Engineer: The target is a UspA domain-containing protein from Motiliproteus.

Target sequence: MSKNILLPVDPQEPELVNKALNMAVTQAREQNATLHVLTVLPGFNNPMVASYFPEDAMKQALKTASEKLSSYLEENAPSDIQVQLHAQSGNPYKQILKLAEKLKAELIVIPSRKRNRVDQVLLGSVTAKVVERASCSVLVVRA

Starting binder: SIYELYIYFTIAIGAAIFKYGNEEIRKEFLRVVSKPNISEWDLMNELDEVLEKFEKYLKEKEKQ

Folding the sequences together gives this model.
């Protein structure tokens, strides 16, 4: 029986990702699961929007994001668990849910951004949508 | 850089909405891009919602 844990990350926020990664690694070890790390870049479905975007720029951005994520995991993920990298373009919460369904993920570990002092307990719109719509357990990692 | 990608995506959506959209959709676009402290992922999610309304509007206009 294969088990999968999904960790969505924004590679431009490495400090938040460290805490979420550590919790995801702990869960992967305890369940003997593969850790899937996903980053999502913007994607375009509308031809009028897509015409503003050179195809080479998107390909290079995905490559850069994958390289940053790979380097981060080499430095921060232990070698005793299986890790798979995923880089996709599109709507972040839709891509997270799509991969979680494809993998039949047992758990989504999602980082939550720091709140400033005027906010109480607010989830960003991506995190809120994932929590609401996921068919599996979701662990929200607060800064 | 990846940050530039978010800027270009935002500009592309805005250009399409201001050229072809209605007043309501333009107001929604401006509300989203004016939010302080919004993360890149949240910005893209909210812009995608505005873009979906824009696409629905275009489909309904095409039937007329």
């Amino acid at each position: 029986m294969s088990k999968n844990i999904l960790l969505p990350v924004d590679p431009q926020e490495p400090e938040l990702v460290n805490k979420a990664l550590n919790m995801a690694v702990t869960q992967a070890r305890e369940q003997n699961a593969t850790l899937h790390v996903l980053t999502v870049l913007p994607g375009f479905n509308n031809p009028m929007v897509a015409s503003y975007f050179p195809e080479d720029a998107m390909k290079q951005a995905l490559k850069t994001a994958s390289e940053k994520l790979s380097s981060y995991l080499e430095e921060n993920a232990p070698s005793d668990i299986q890790v798979q990298l995923h880089a996709q373009s599109g709507n972040p919460y839709k891509q997270i849910l799509k991969l979680a369904e494809k993998l039949k993920a047992e758990l989504i570990v999602i980082p939550s951004r720091k709140r400033n002092r005027v906010d109480q307990v607010l989830l960003g719109s991506v995190t809120a949508k994932v929590v609401e719509r996921a068919s599996c357990s979701v662990l929200v990692v607060r800064a | 850089s990846i940050y530039e990608l978010y800027i270009y995506f935002t500009i592309a959506i805005g250009a399409a909405i201001f050229k072809y959209g209605n007043e309501e959709i333009r107001k929604e676009f401006l509300r989203v891009v004016s939010k302080p402290n919004i993360s890149e992922w949240d910005l893209m999610n909210e812009l995608d919602e505005v873009l979906e309304k824009f696409e629905k509007y275009l489909k309904e206009k095409e039937k007329q």

Analyst: Every structure and outcome here is a prediction, with no binding measurement behind it.

Engineer: The first round is D48E/L51A. Binder D48 hydrogen-bonds to target N91 and forms a salt bridge with K94; binder L51 rests on target V49.

Analyst: It ranks worse, so the starting design remains the template, the best so far. E48 trades those polar links for a bond to target G43's backbone, and A51 meets target F44 instead of V49. Either loss could matter.

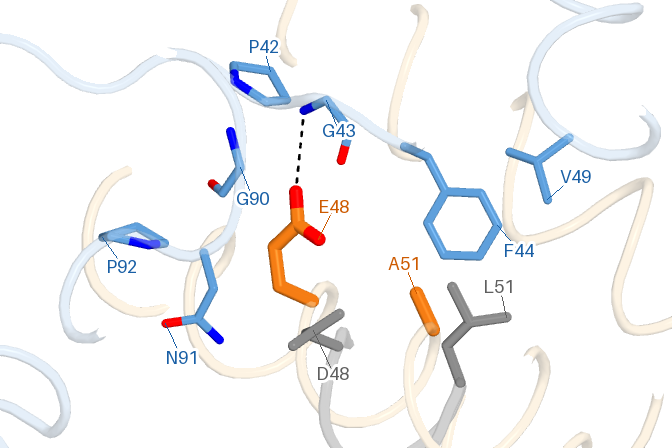
D48E/L51A near target G43, F44, V49 and N91, with old side chains gray, new ones orange and target residues blue. Throughout, dashed lines are the polar contacts of just the one model drawn; the description keeps to bonds found in a majority of the models.

Engineer: And Y3F/L51I? Binder Y3 only grazes target Q12, while L51 has its V49 contact.

Analyst: Predicted affinity is lower. F3 still grazes Q12, but I51 leaves V49 and merely brushes target F44, suggesting that leucine's shape fits better.

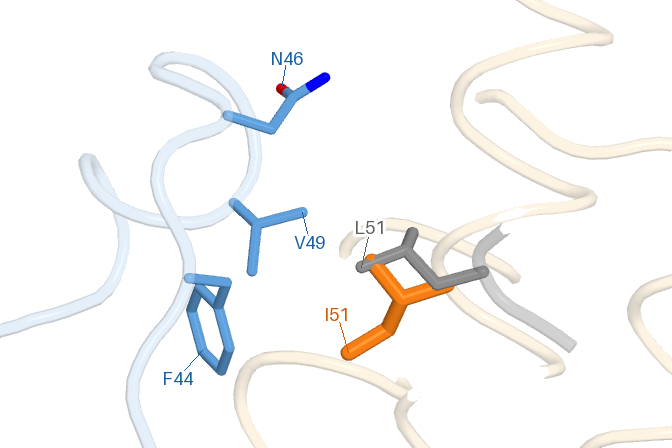
L51I beside target F44, N46 and V49.

Engineer: What about L5I/D42W? Binder L5 lies against target L41, P42, F53 and M58; binder D42 hydrogen-bonds to the target backbone at S125 and V126.

Analyst: It ranks far worse, with no reliable pose. Tryptophan cannot accept backbone hydrogen bonds as aspartate does, a plausible cause, though L5I may contribute.

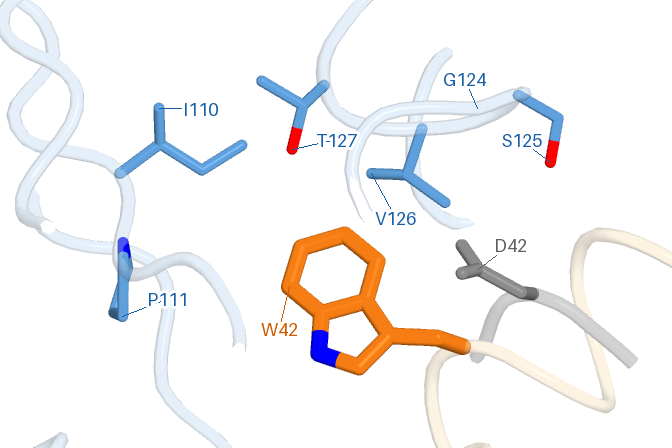
D42W beside target G124, S125 and V126.

Engineer: Y3E/L5F changes that same leucine and the tyrosine near target Q12.

Analyst: The pair is predicted to destabilize the complex. E3 stays peripheral, and F5 exchanges target L41 for A61. The contacts offer no clear explanation.

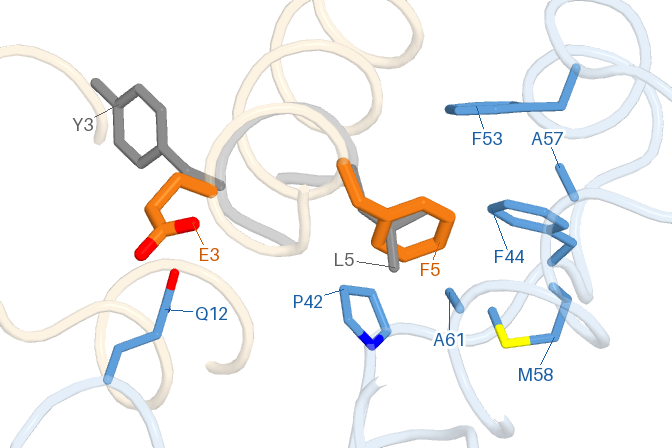
Y3E/L5F with target Q12, P42, F53, M58 and A61.

Engineer: How does Y6L/F9I/S39A fare? Both binder rings touch target P42, F9 also meets target G43, F44 and F53, and binder S39 skims target R113.

Analyst: Worse, and the binder cannot be placed confidently. Smaller side chains may leave the P42 loop poorly covered.

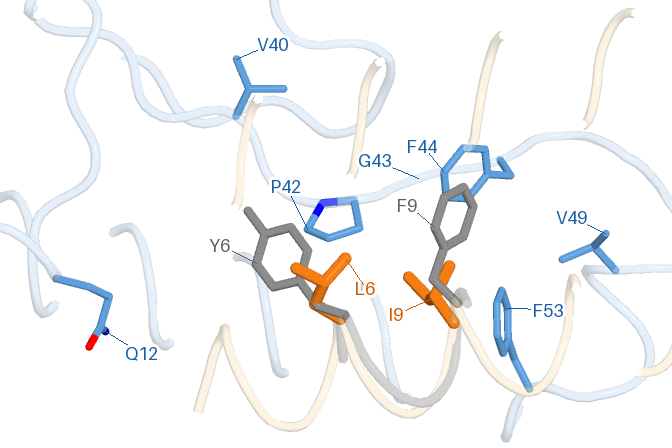
Y6L/F9I around target P42, G43, F44 and F53.

Engineer: F9V/A12I replaces that phenylalanine again, plus the alanine against target Y52.

Analyst: This is predicted to be harmful. V9 retains only target P42, and I12 moves to target F53, probably too little to replace the ring's packing.

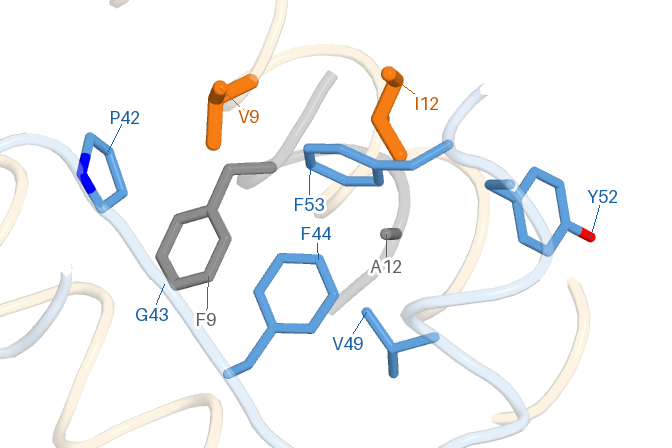
F9V/A12I with target P42, F44, Y52 and F53.

Engineer: Next is Y20W/W41L/L51Q. Binder Y20 and L51 touch target M48 and V49, respectively. Binder W41 sits among target P8, V9, D10, T39, V40, P92 and V126, bonding to V40's backbone.

Analyst: Predicted affinity is much lower, and no dependable pose emerges. Leucine may underfill that pocket while glutamine makes a hydrophobic contact polar, but the effects are not separated.

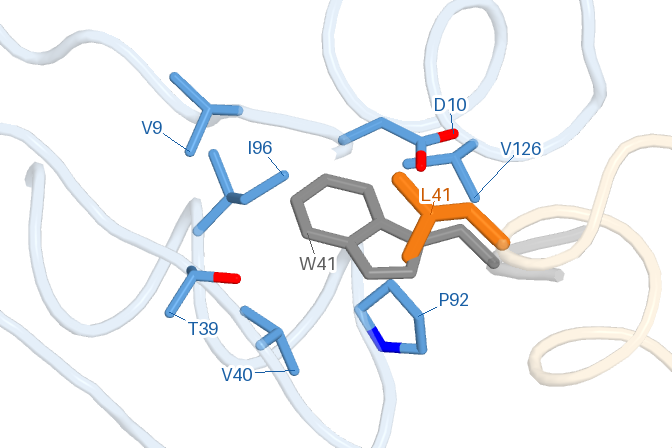
W41L among target V9, D10, V40, P92 and V126.

Engineer: And L5D/E52Q? Binder L5 occupies the patch around target M58; binder E52 pairs with target K94.

Analyst: It ranks worse, with placement uncertain. Putting charge on a hydrophobic patch and removing a salt bridge are both plausible costs.

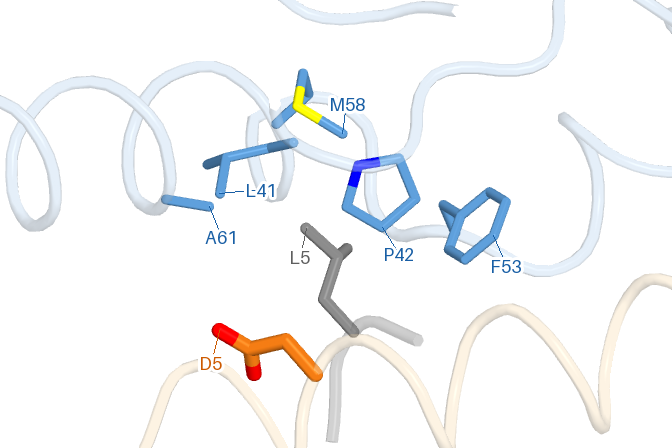
L5D near target L41, P42, F53 and M58.

Engineer: What about A16V/N45H? Binder A16 scarcely reaches target M48 and V49. Binder N45 hydrogen-bonds to target N91 and S125 and touches Y93 and V126.

Analyst: The pair is predicted to stabilize the complex and becomes the template. V16 now presses against M48 and V49. H45 keeps the N91 bond and contacts target Y93, S125, V126 and K129. Binder E46 gains a bond to S125, though binder E49 loses its K129 salt bridge. Fuller packing at either site may explain the gain.

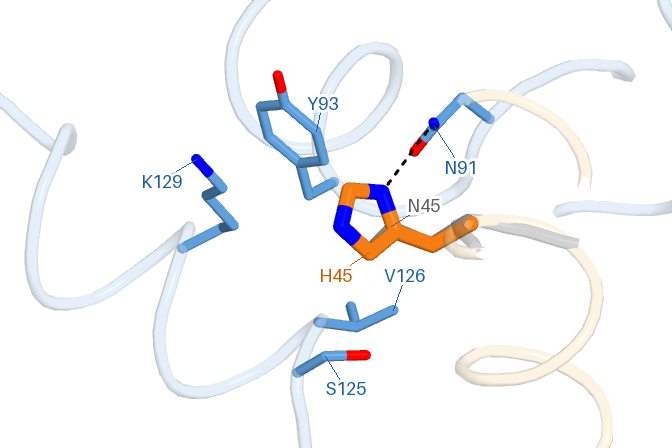
N45H with target N91, Y93, S125, V126 and K129.

Engineer: Then F9W/M44N. Binder F9 now touches target P42, G43, F44, V49, F53 and M58; binder M44 lies against target P42 and P92.

Analyst: It ranks better, and both substitutions carry forward. W9 touches less but hydrogen-bonds to target G43's backbone. N44 keeps methionine's contacts and bonds to target G90's backbone. These bonds may outweigh losing binder D48's salt bridge.

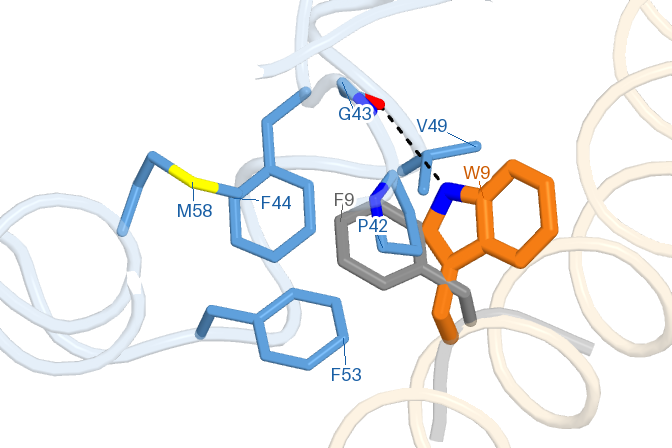
F9W beside target P42, G43 and F44.

Engineer: How about H45Y/L51F, replacing the histidine bonded to target N91 and the leucine on target V49?

Analyst: Predicted affinity is lower. F51 keeps V49 and adds target N46, but Y45 loses the N91 bond, and binder D42 loses a bond to target S125. The thinner polar network may be responsible.

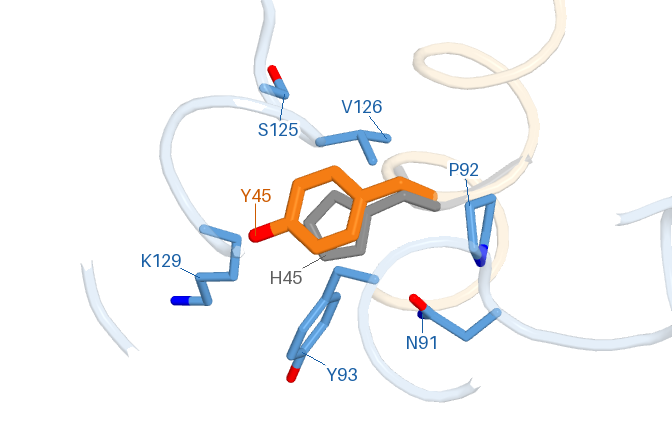
H45Y with target N91, Y93, S125 and K129.

Engineer: N44Y/E52D changes the asparagine bonded to target G90 and the glutamate paired with target K94.

Analyst: That ranks far worse. Y44 meets target P42 and F44 but gives up G90 and P92. D52 has no steady partner, probably being too short to reach K94. Both losses could contribute.

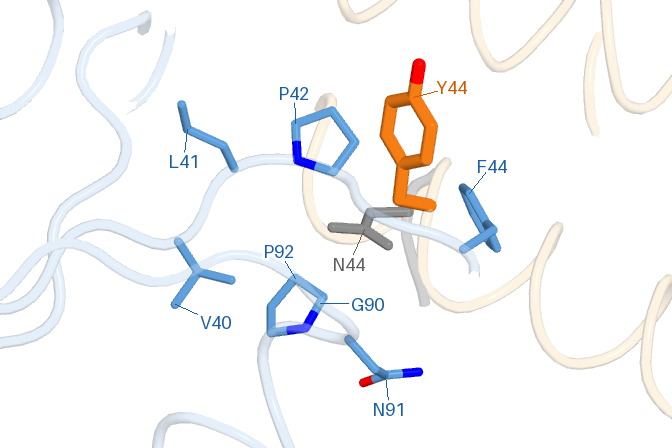
N44Y among target P42, F44, G90 and P92.

Engineer: And E40N/W41M? Binder E40 bonds to target Q12 but sits near the like-charged D10; binder W41 fills the pocket beside target P92 and V126.

Analyst: Predicted affinity is higher, making this the template. N40 hydrogen-bonds to D10, while M41 retains only P92 and V126. Relief of charge repulsion may outweigh the lost packing, though neither substitution appears alone.

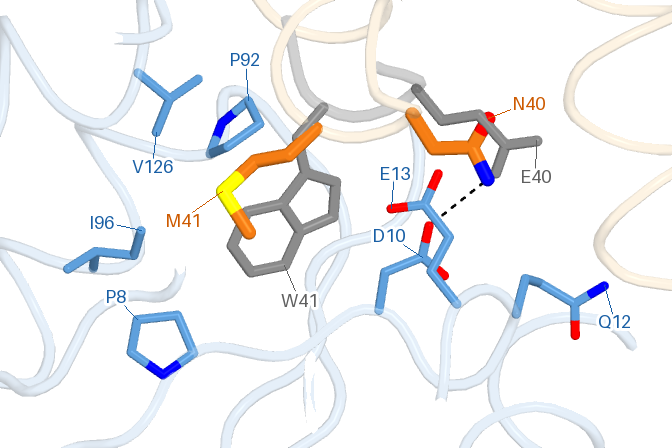
E40N/W41M with target D10, Q12, P92 and V126.

Engineer: Next comes L5F/I13V/M41F. Binder L5 now touches target L41 and F44, binder I13 meets target V49, and M41 has those two pocket partners.

Analyst: The combination is predicted to be helpful and is carried forward. F41 adds target P8, V9, D10 and V40; F5 covers target P42, F44, M58 and A61; V13 keeps V49. Refilling the pocket is a likely reason. L5F also appears in an earlier pair that ranks worse, so its own contribution is unclear.

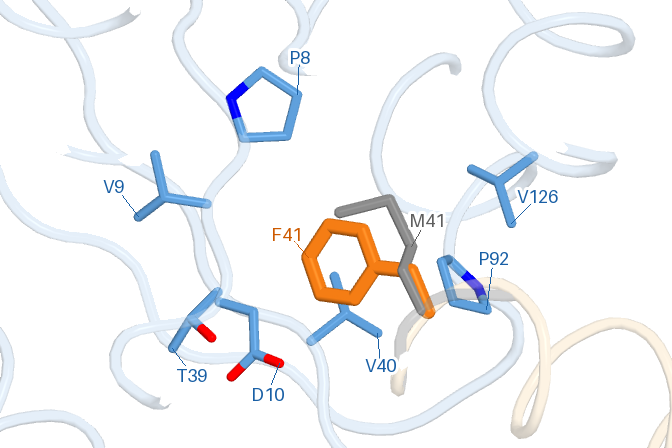
M41F among target P8, V9, D10, V40, P92 and V126.

Engineer: What of P36H/S39K in the binder's loop? P36 has no steady target contact, and S39 only brushes target E13 and R113.

Analyst: It is predicted to be very harmful, leaving no trustworthy pose. Contacts do not explain this. Proline may shape the loop, or lysine may repel R113.

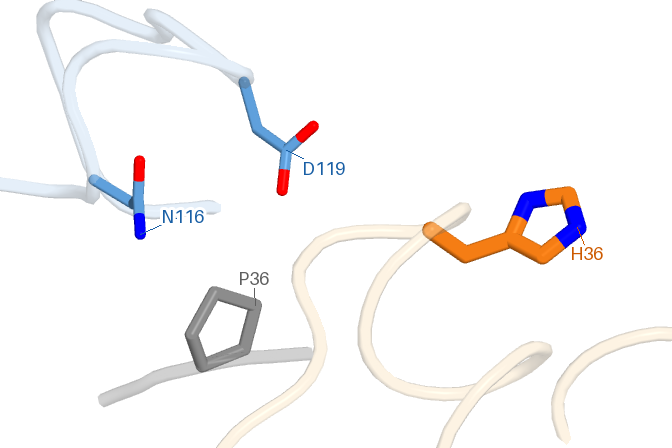
P36H laid onto the earlier design's pose, near target N116 and D119.

Engineer: And A12W/D42L? Binder A12 nestles against target Y52 and F53; binder D42 still bonds to target S125 and V126.

Analyst: It ranks far worse, again without a reliable placement. Tryptophan may crowd a tight spot, and leucine cannot supply aspartate's hydrogen bonds.

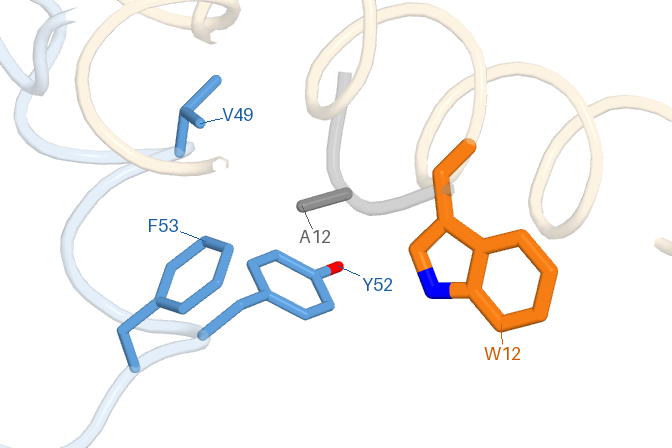
A12W laid onto the earlier design's pose, beside target V49, Y52 and F53.

Engineer: F5V/D42E/L51K changes that aspartate, the ring against target M58 and A61, and the leucine on target V49.

Analyst: It is predicted to destabilize the complex greatly. The pose shifts: V5 meets target T64 and A65, and K51 leaves V49 for target G43 and F44. E42 preserves the hydrogen bonds, so lost hydrophobic packing seems likelier, although glutamate's extra length could contribute.

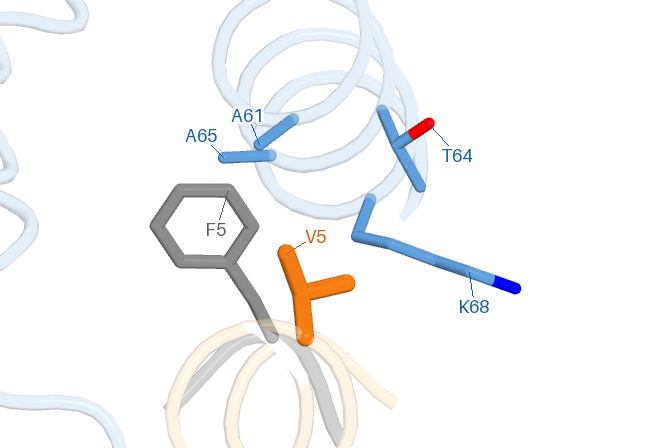
F5V with the old binder laid onto the new pose, near target A61, T64 and A65.

Engineer: How does W9I/P36E/N44F fare? Binder W9 now touches only target P42, P36 has no steady partner, and binder N44 bonds to target G90.

Analyst: It ranks worse. I9 adds target F44 and F53, and E36 remains unengaged. F44 on the binder keeps target P42 and P92 but loses the G90 bond, while binder Y6 and N37 lose bonds to target V40 and R113. Those losses may outweigh the new contacts.

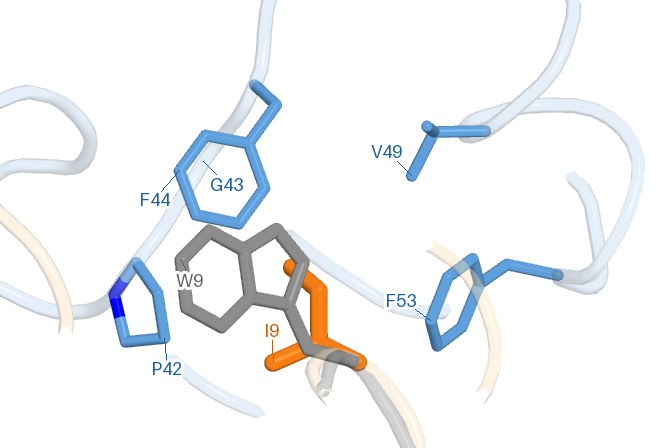
W9I beside target P42, F44 and F53.

Engineer: Which design is best overall?

Analyst: The template carrying L5F/F9W/I13V/A16V/E40N/W41F/M44N/N45H. It ranks far better than the start, with a confidently predicted interface.

Final binder: SIYEFYIYWTIAVGAVIFKYGNEEIRKEFLRVVSKPNISNFDLNHELDEVLEKFEKYLKEKEKQ

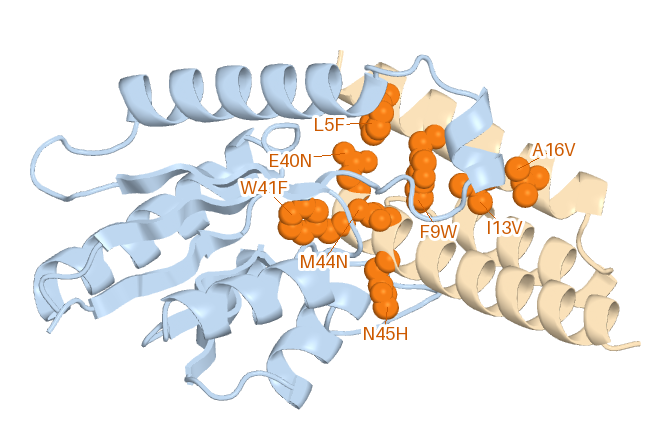
The final complex, with the target pale blue, the binder pale orange and side chains that differ from the start as orange spheres.

Engineer: What does this target want from a binder?

Analyst: Substitutions come in groups here, so individual preferences are inferences. The predictions favor an aromatic at binder position 41, in the pocket by target V40, P92 and V126, and bulky hydrophobic residues at 5, 6 and 9 around target P42. They favor compact side chains at 12 and 16 and leucine at 51, facing the target helix bearing M48, V49 and Y52.

For polar contacts, they favor binder D42 against target S125 and V126, neutral N40 beside target D10, N44 reaching target G90, H45 bonding to target N91, and E52 pairing with target K94.

They disfavor designs that put charge at binder positions 5 or 51, shrink the ring at 9, place hydrophobic groups at 42 or aromatics at 44, or replace the loop proline at 36.